The surface we are looking at belongs to inorganic diphosphatase. It is built mostly from strands and loops, with exposed tyrosines, a mixture of acidic and basic side chains, and some hydrophobic residues. Our 88-residue minibinder covers it mainly with its third helix and C-terminal tail.

Here is the target: MQIKAIIEIPKGSDRRIHMSYDKNGFKDYGSIKEKIPVNDGVMPVCYGYIENAINKTEKDNVDVIIFSNKQYRTGDKIEVEVVGMLNREDGDHKIIAIDDSVAYANFSDVTAQERKLILDYFGHTHKIVVEEKEKAMEYLADCSS

And here is the starting binder: QAELFKGRKMTPQQEKDLEELVQQFVKIYDEKIARGAPPEPTPEEIEKFFDENFAKLRANNGLPPLSDEDYEFLKLNMRLDVKYLYRP

Every structure and every shift in binding that follows comes from prediction, with nothing measured at the bench. Each trial makes a few swaps in the running best, which for now is the starting binder.

## Trial 1: The N terminus

We begin with A2→D/E3→K, which is predicted to leave the stability of the complex about the same. The binder's A2 rests against target I54, whereas aspartate only grazes that area. Position 3 has hardly any contact before or after, so these swaps seem to disturb little that matters. We keep the starting binder.

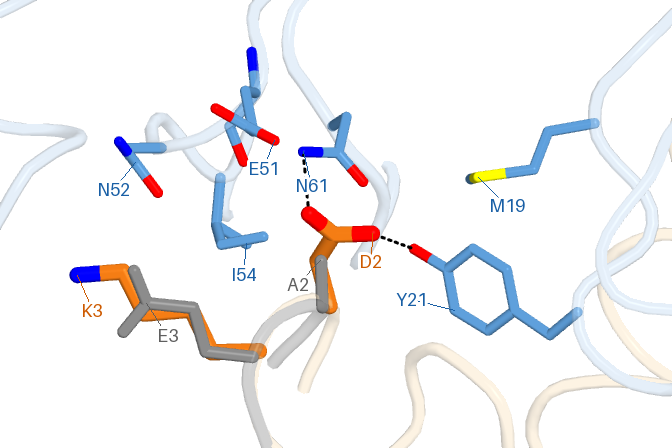
A2→D/E3→K near target Y21, E51, I54 and N61, with the old binder overlaid on the new pose; old side chains are gray, new ones orange and target residues blue. Throughout, dashed lines are the polar contacts of just the one model drawn; a bond that most other predictions lack is treated as absent in the text.

## Trial 2: Charges to amides

M10→I/D81→N/R87→Q also makes no appreciable difference to predicted stability, and is set aside. Binder N81 gives up aspartate's salt bridge to target K27 but still hydrogen-bonds to target Y29, and now to D22. Binder Q87 loses the bridge to target D92, while position 10 stays peripheral. New salt bridges from binder E15 and E19 to target K23 may offset the losses.

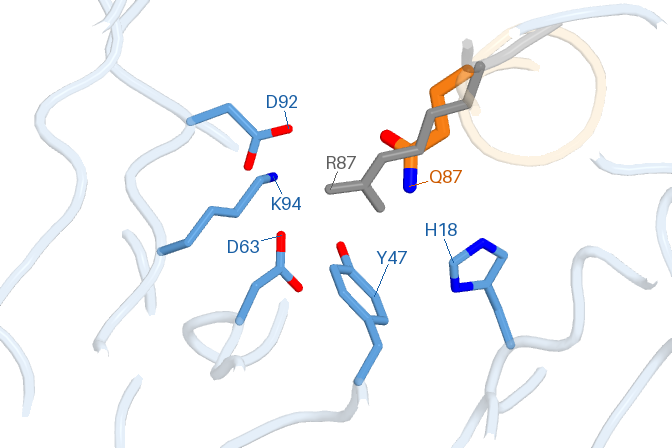
R87→Q beside target H18, Y47 and D92.

## Trial 3: Along the third helix

F73→Y/L85→D/Y86→E is predicted to destabilize the complex greatly. Beforehand, binder F73 lies against target Y21 and D22, L85 against target Y29, and Y86 just reaches target K35. The variant cannot be placed reliably, so we have no new contacts to read. A carboxylate replacing leucine against an aromatic ring is a plausible cost, but we cannot separate the swaps.

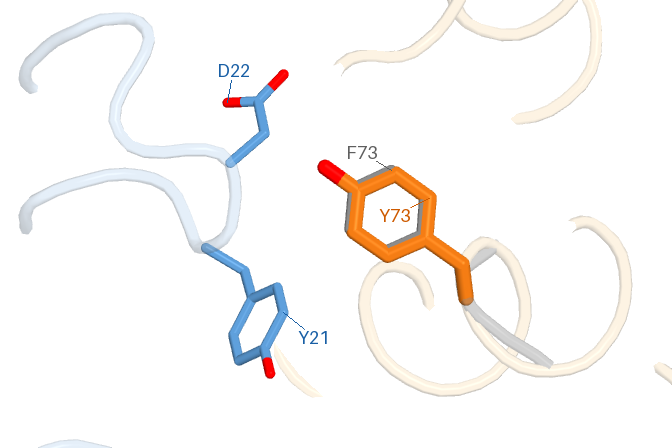
F73→Y near target Y21 and D22, with the variant overlaid on the earlier pose.

## Trial 4: Positions 73 and 83

Now take F73→L/K83→E, a pair predicted to destabilize the complex. The smaller leucine keeps contact with target Y21 but lets go of D22. Binder K83 forms a salt bridge with target E58, and glutamate turns that attraction into a meeting of like charges, probably the greater problem.

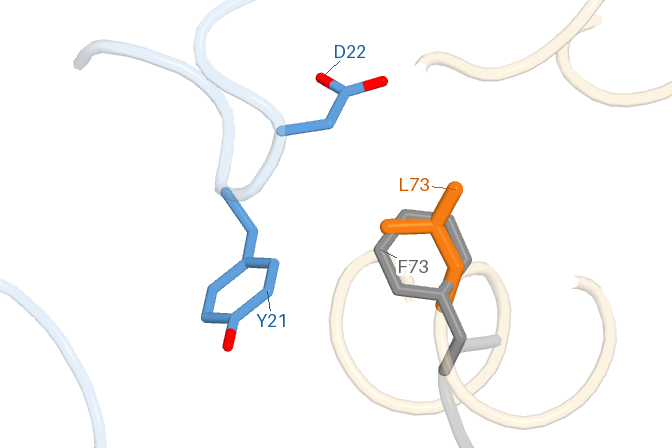
F73→L beside target Y21 and D22.

## Trial 5: Around target Y21

With F5→M/N77→L/L80→A, predicted stability is essentially unchanged. Binder M5 and L77 both settle against target Y21 and D22, while A80 keeps target Y21 but no longer reaches D60. Binder F73 also slips off that tyrosine. Gains and losses appear to balance, and we carry nothing forward.

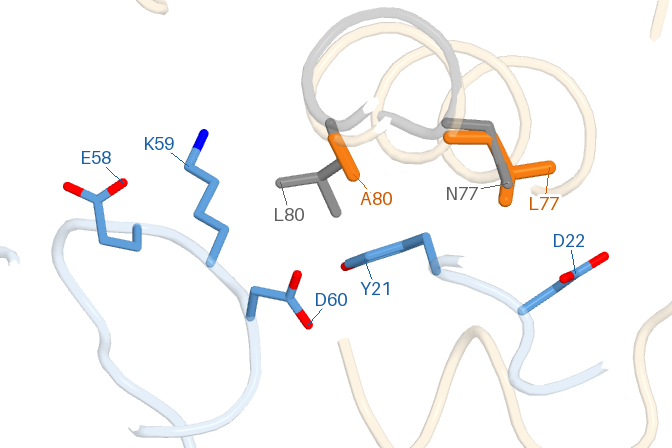
L80→A and N77→L near target Y21, D22 and D60.

## Trial 6: Charges in the tail

R87→E/P88→K is predicted to destabilize the complex. The binder's R87 pairs with target D92, whereas glutamate faces the negative charges of both D92 and E58. At the binder's tip, proline's contact with target I36 gives way to lysine's with target T125. Since glutamine at 87 is tolerated in trial 2, repulsion or the altered tip seems a likelier cause than the missing bridge alone.

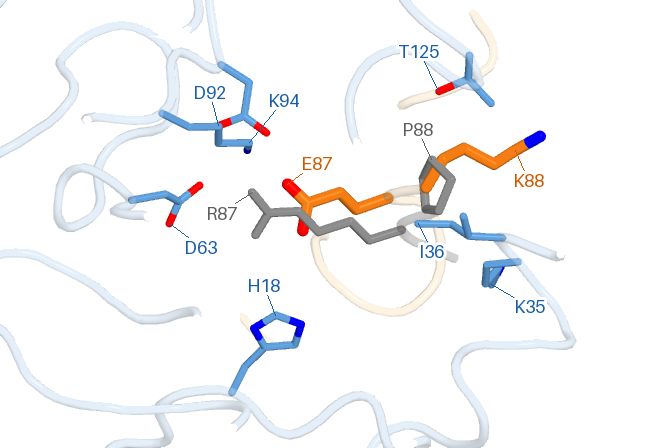
R87→E/P88→K among target I36, D92 and T125.

## Trial 7: Positions 76 and 88

Next comes L76→F/P88→I, which is predicted to stabilize the complex. Where proline touches target I36, isoleucine nestles among target R16, I32, I36, Y121 and F122. A branched, nonpolar side chain suits this largely hydrophobic patch because it can shield it from water. Binder F76 retains target Y21 but loses K59, and binder E15 and E40 gain salt bridges to target K23 and R88, respectively. The contacts point toward the isoleucine, though the trial does not isolate it. Both swaps enter the running best.

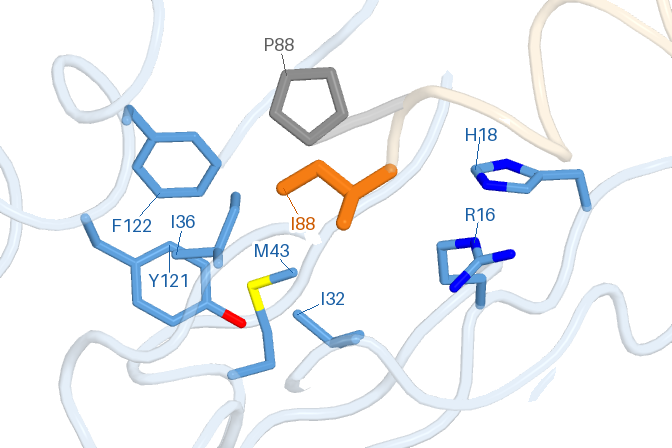
P88→I among target I32, I36, Y121 and F122, with the old binder overlaid on the new pose.

## Trial 8: Neighbours on the helix

For K83→Y/Y84→V, the prediction is a large destabilization. In the running best, binder K83 bridges to target E58 and D60. Tyrosine can touch and hydrogen-bond to E58, but offers no countercharge. Binder V84 preserves the backbone hydrogen bond to target R16 and the contacts with H18 and Y29, albeit with a smaller side chain. Lost charge pairing is a likely contributor.

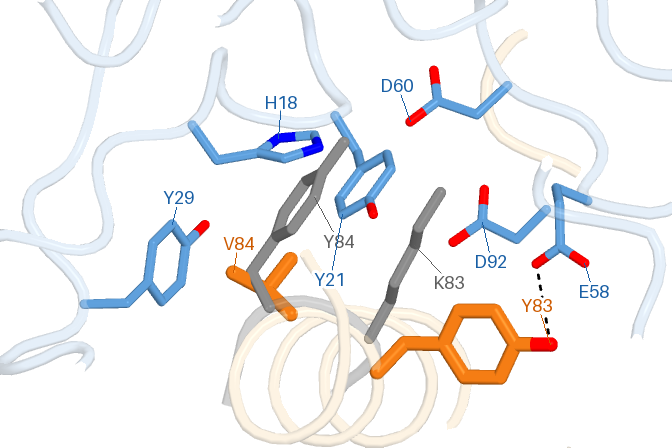
K83→Y/Y84→V near target H18, Y29, E58 and D60.

## Trial 9: Exchanging charges

E44→K/K83→E is predicted to destabilize the complex. Binder E44 only brushes target T57 and K59, and lysine there makes no lasting contact. Binder E83 forfeits the bridges to target E58 and D60 and again sits close to E58. Notice that the binder's net charge is unchanged, which suggests that where a charge sits is what matters.

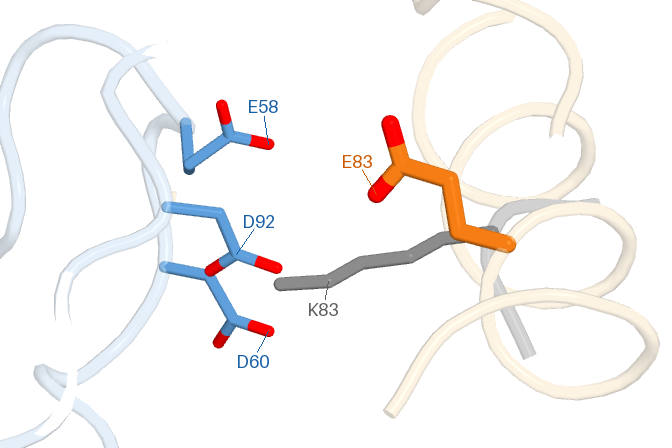
K83→E beside target E58, D60 and D92.

## Trial 10: Positions 79 and 83

What about R79→G/K83→R? It is predicted to destabilize the complex. Binder R83 bridges to target E58, D60, D63 and D92, but also approaches the target's positive K94. Glycine at 79 removes the packing and hydrogen bond to target K59, and may loosen the helix. Binder Y84 also loses its backbone hydrogen bond to target R16. We cannot tell how arginine at 83 would fare alone.

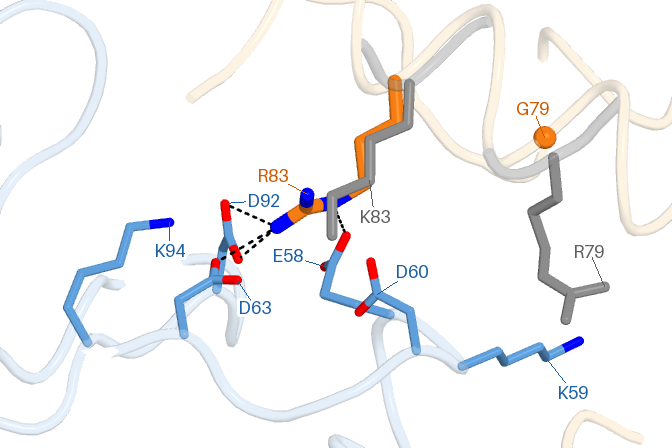
R79→G/K83→R among target E58, K59, D60, D92 and K94.

## Trial 11: Positions 35 and 84

R35→Q/Y84→R is predicted to stabilize the complex, and becomes the running best. Position 35, in the first helix, stays clear of the target either way. Arginine at 84 keeps tyrosine's backbone hydrogen bond to target R16 and its contacts with H18 and Y29, then adds a hydrogen bond to the backbone of target M19. Its flat guanidinium group can both lie against rings and donate hydrogen bonds, which may explain the gain.

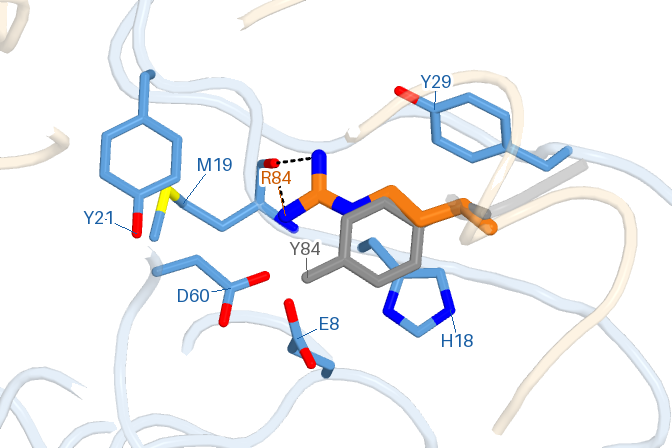
Y84→R beside target H18, M19 and Y29.

## Trial 12: Across the scaffold

Q23→A/E40→S/E69→K is likewise predicted to stabilize the complex, and we carry all three swaps forward. Helix positions 23 and 69 have no sustained target contact. In a binder loop, E40 bridges to target R88 and hydrogen-bonds to T125 and H126, but lies near the target's acidic D90. Serine merely skims H126. Meanwhile, binder I88 gains a backbone hydrogen bond to target R88, and binder R84 a hydrogen bond to target Y29. Perhaps removing glutamate relieves repulsion and frees target R88 for the tail, but the contacts do not settle it.

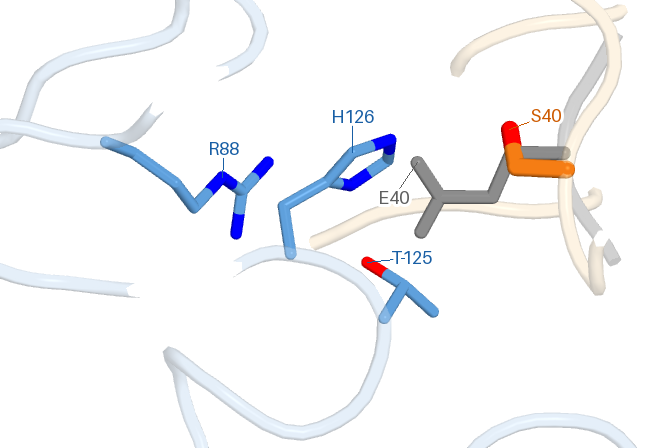
E40→S near target R88, T125 and H126.

## Trial 13: Second helix and tip

Together, P43→Q/A55→N/I88→P are predicted to destabilize the complex. Binder Q43 adds a hydrogen bond to target E58, and position 55 remains off the interface. Proline at 88 keeps much of isoleucine's surroundings and touches target T125, but misses target M43 and Y47. Binder R87 also loses its bridge to target D92. This fits the idea that isoleucine fills the hydrophobic patch better.

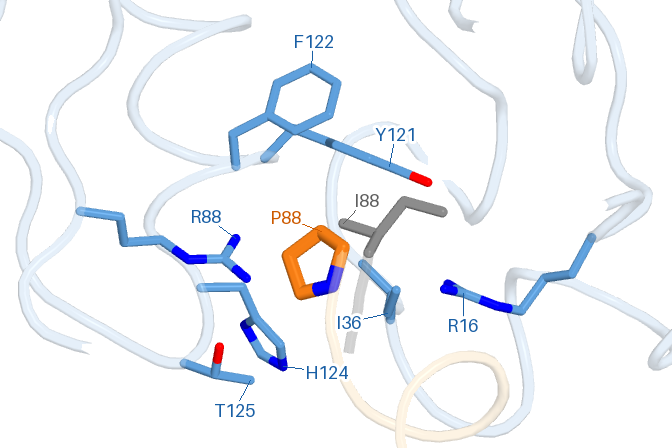
I88→P among target I36, Y121, F122 and T125.

## Trial 14: Positions 6, 68 and 84

K6→R/D68→P/R84→H is predicted to destabilize the complex. Binder position 6 stays at the fringe and 68 out of contact, although proline could affect the third helix. Histidine at 84 holds on to target R16, H18 and Y29, yet lacks arginine's hydrogen bonds to target M19 and Y29, presumably because its reach is shorter.

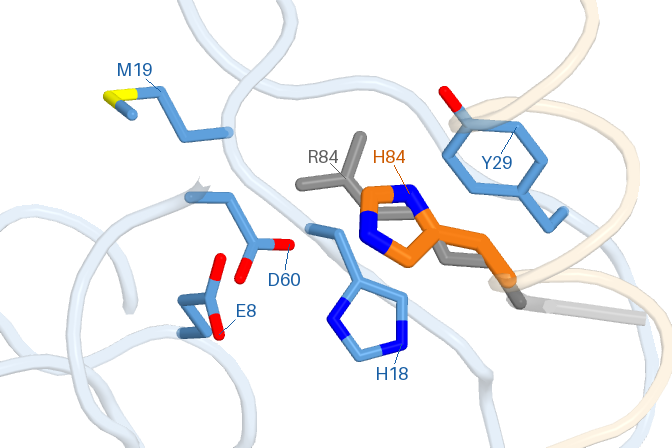
R84→H near target H18, M19, Y29 and D60.

## Trial 15: Positions 2 and 84

Try A2→L/R84→H, and again the complex is predicted to be destabilized. Binder L2 adds contact with target I54 but loses alanine's backbone hydrogen bond to target K59. Binder H84 misses the same hydrogen bonds as before. Seeing this alongside different swaps strengthens the case for arginine.

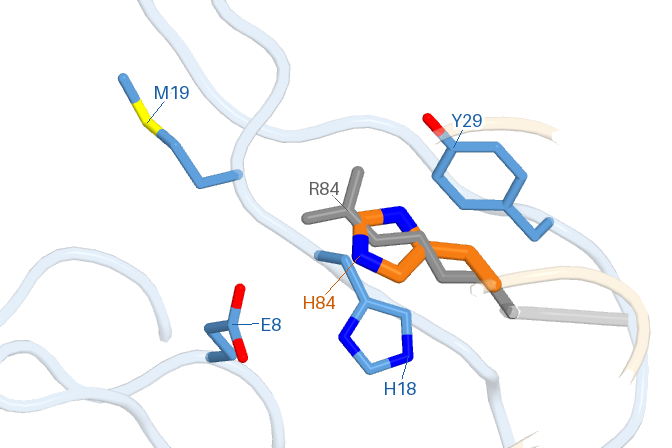
R84→H beside target E8, H18, M19 and Y29.

## Trial 16: Positions 2 and 83

A2→L/K83→Y is predicted to destabilize the complex sharply. Leucine spreads over target Y21, I54, K59 and D60. Tyrosine, however, simply leans on target E58, where lysine forms salt bridges with E58, D60 and D92. Both trials containing K83→Y fare very poorly, suggesting that packing cannot replace this charge pairing.

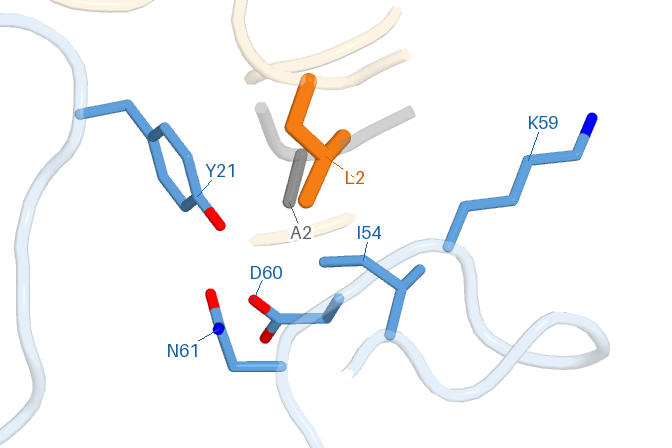
A2→L near target Y21, I54, K59 and D60.

## What this target wants

The best design overall comes from trial 12 and carries Q23→A/R35→Q/E40→S/E69→K/L76→F/Y84→R/P88→I. Its complex is predicted to be far more stable than the starting one, with a confidently modelled interface.

Here is its sequence: QAELFKGRKMTPQQEKDLEELVAQFVKIYDEKIAQGAPPSPTPEEIEKFFDENFAKLRANNGLPPLSDKDYEFLKFNMRLDVKRLYRI

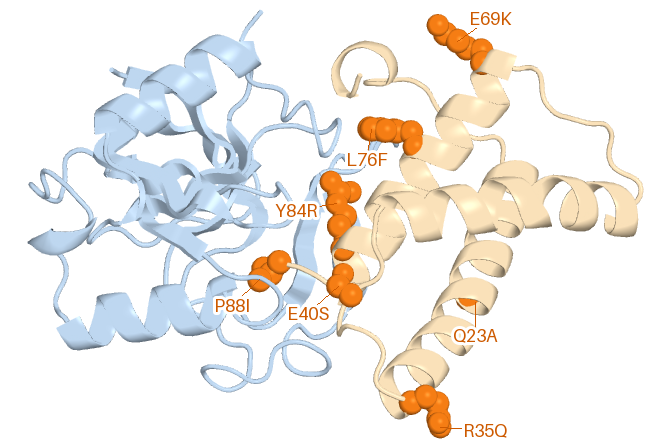
The whole final complex, with the target pale blue, the binder pale orange and side chains that differ from the start as orange spheres.

Because the swaps always come in groups, our lessons about single positions are inferences. The predictions favor an interface carried by the end of the third helix and the tail. They favor lysine at binder position 83, facing target E58, D60 and D92; arginine at 84, lying against target H18 and Y29 and reaching the M19 backbone; and isoleucine at 88, filling the patch around target I36, Y121 and F122.

In support, the binder's nonpolar F76 and L80 cover target Y21, its D81 and L85 meet target Y29, and its R87 pairs with the target's acids. Some of these supporting positions accept a smaller or neutral side chain when other contacts appear.

What should we avoid? The predictions disfavor variants with glutamate or tyrosine at 83, histidine in place of arginine at 84, or proline in place of isoleucine at 88. More tentatively, they also argue against glycine at 79, lysine at 88, and acidic side chains from 85 to 87.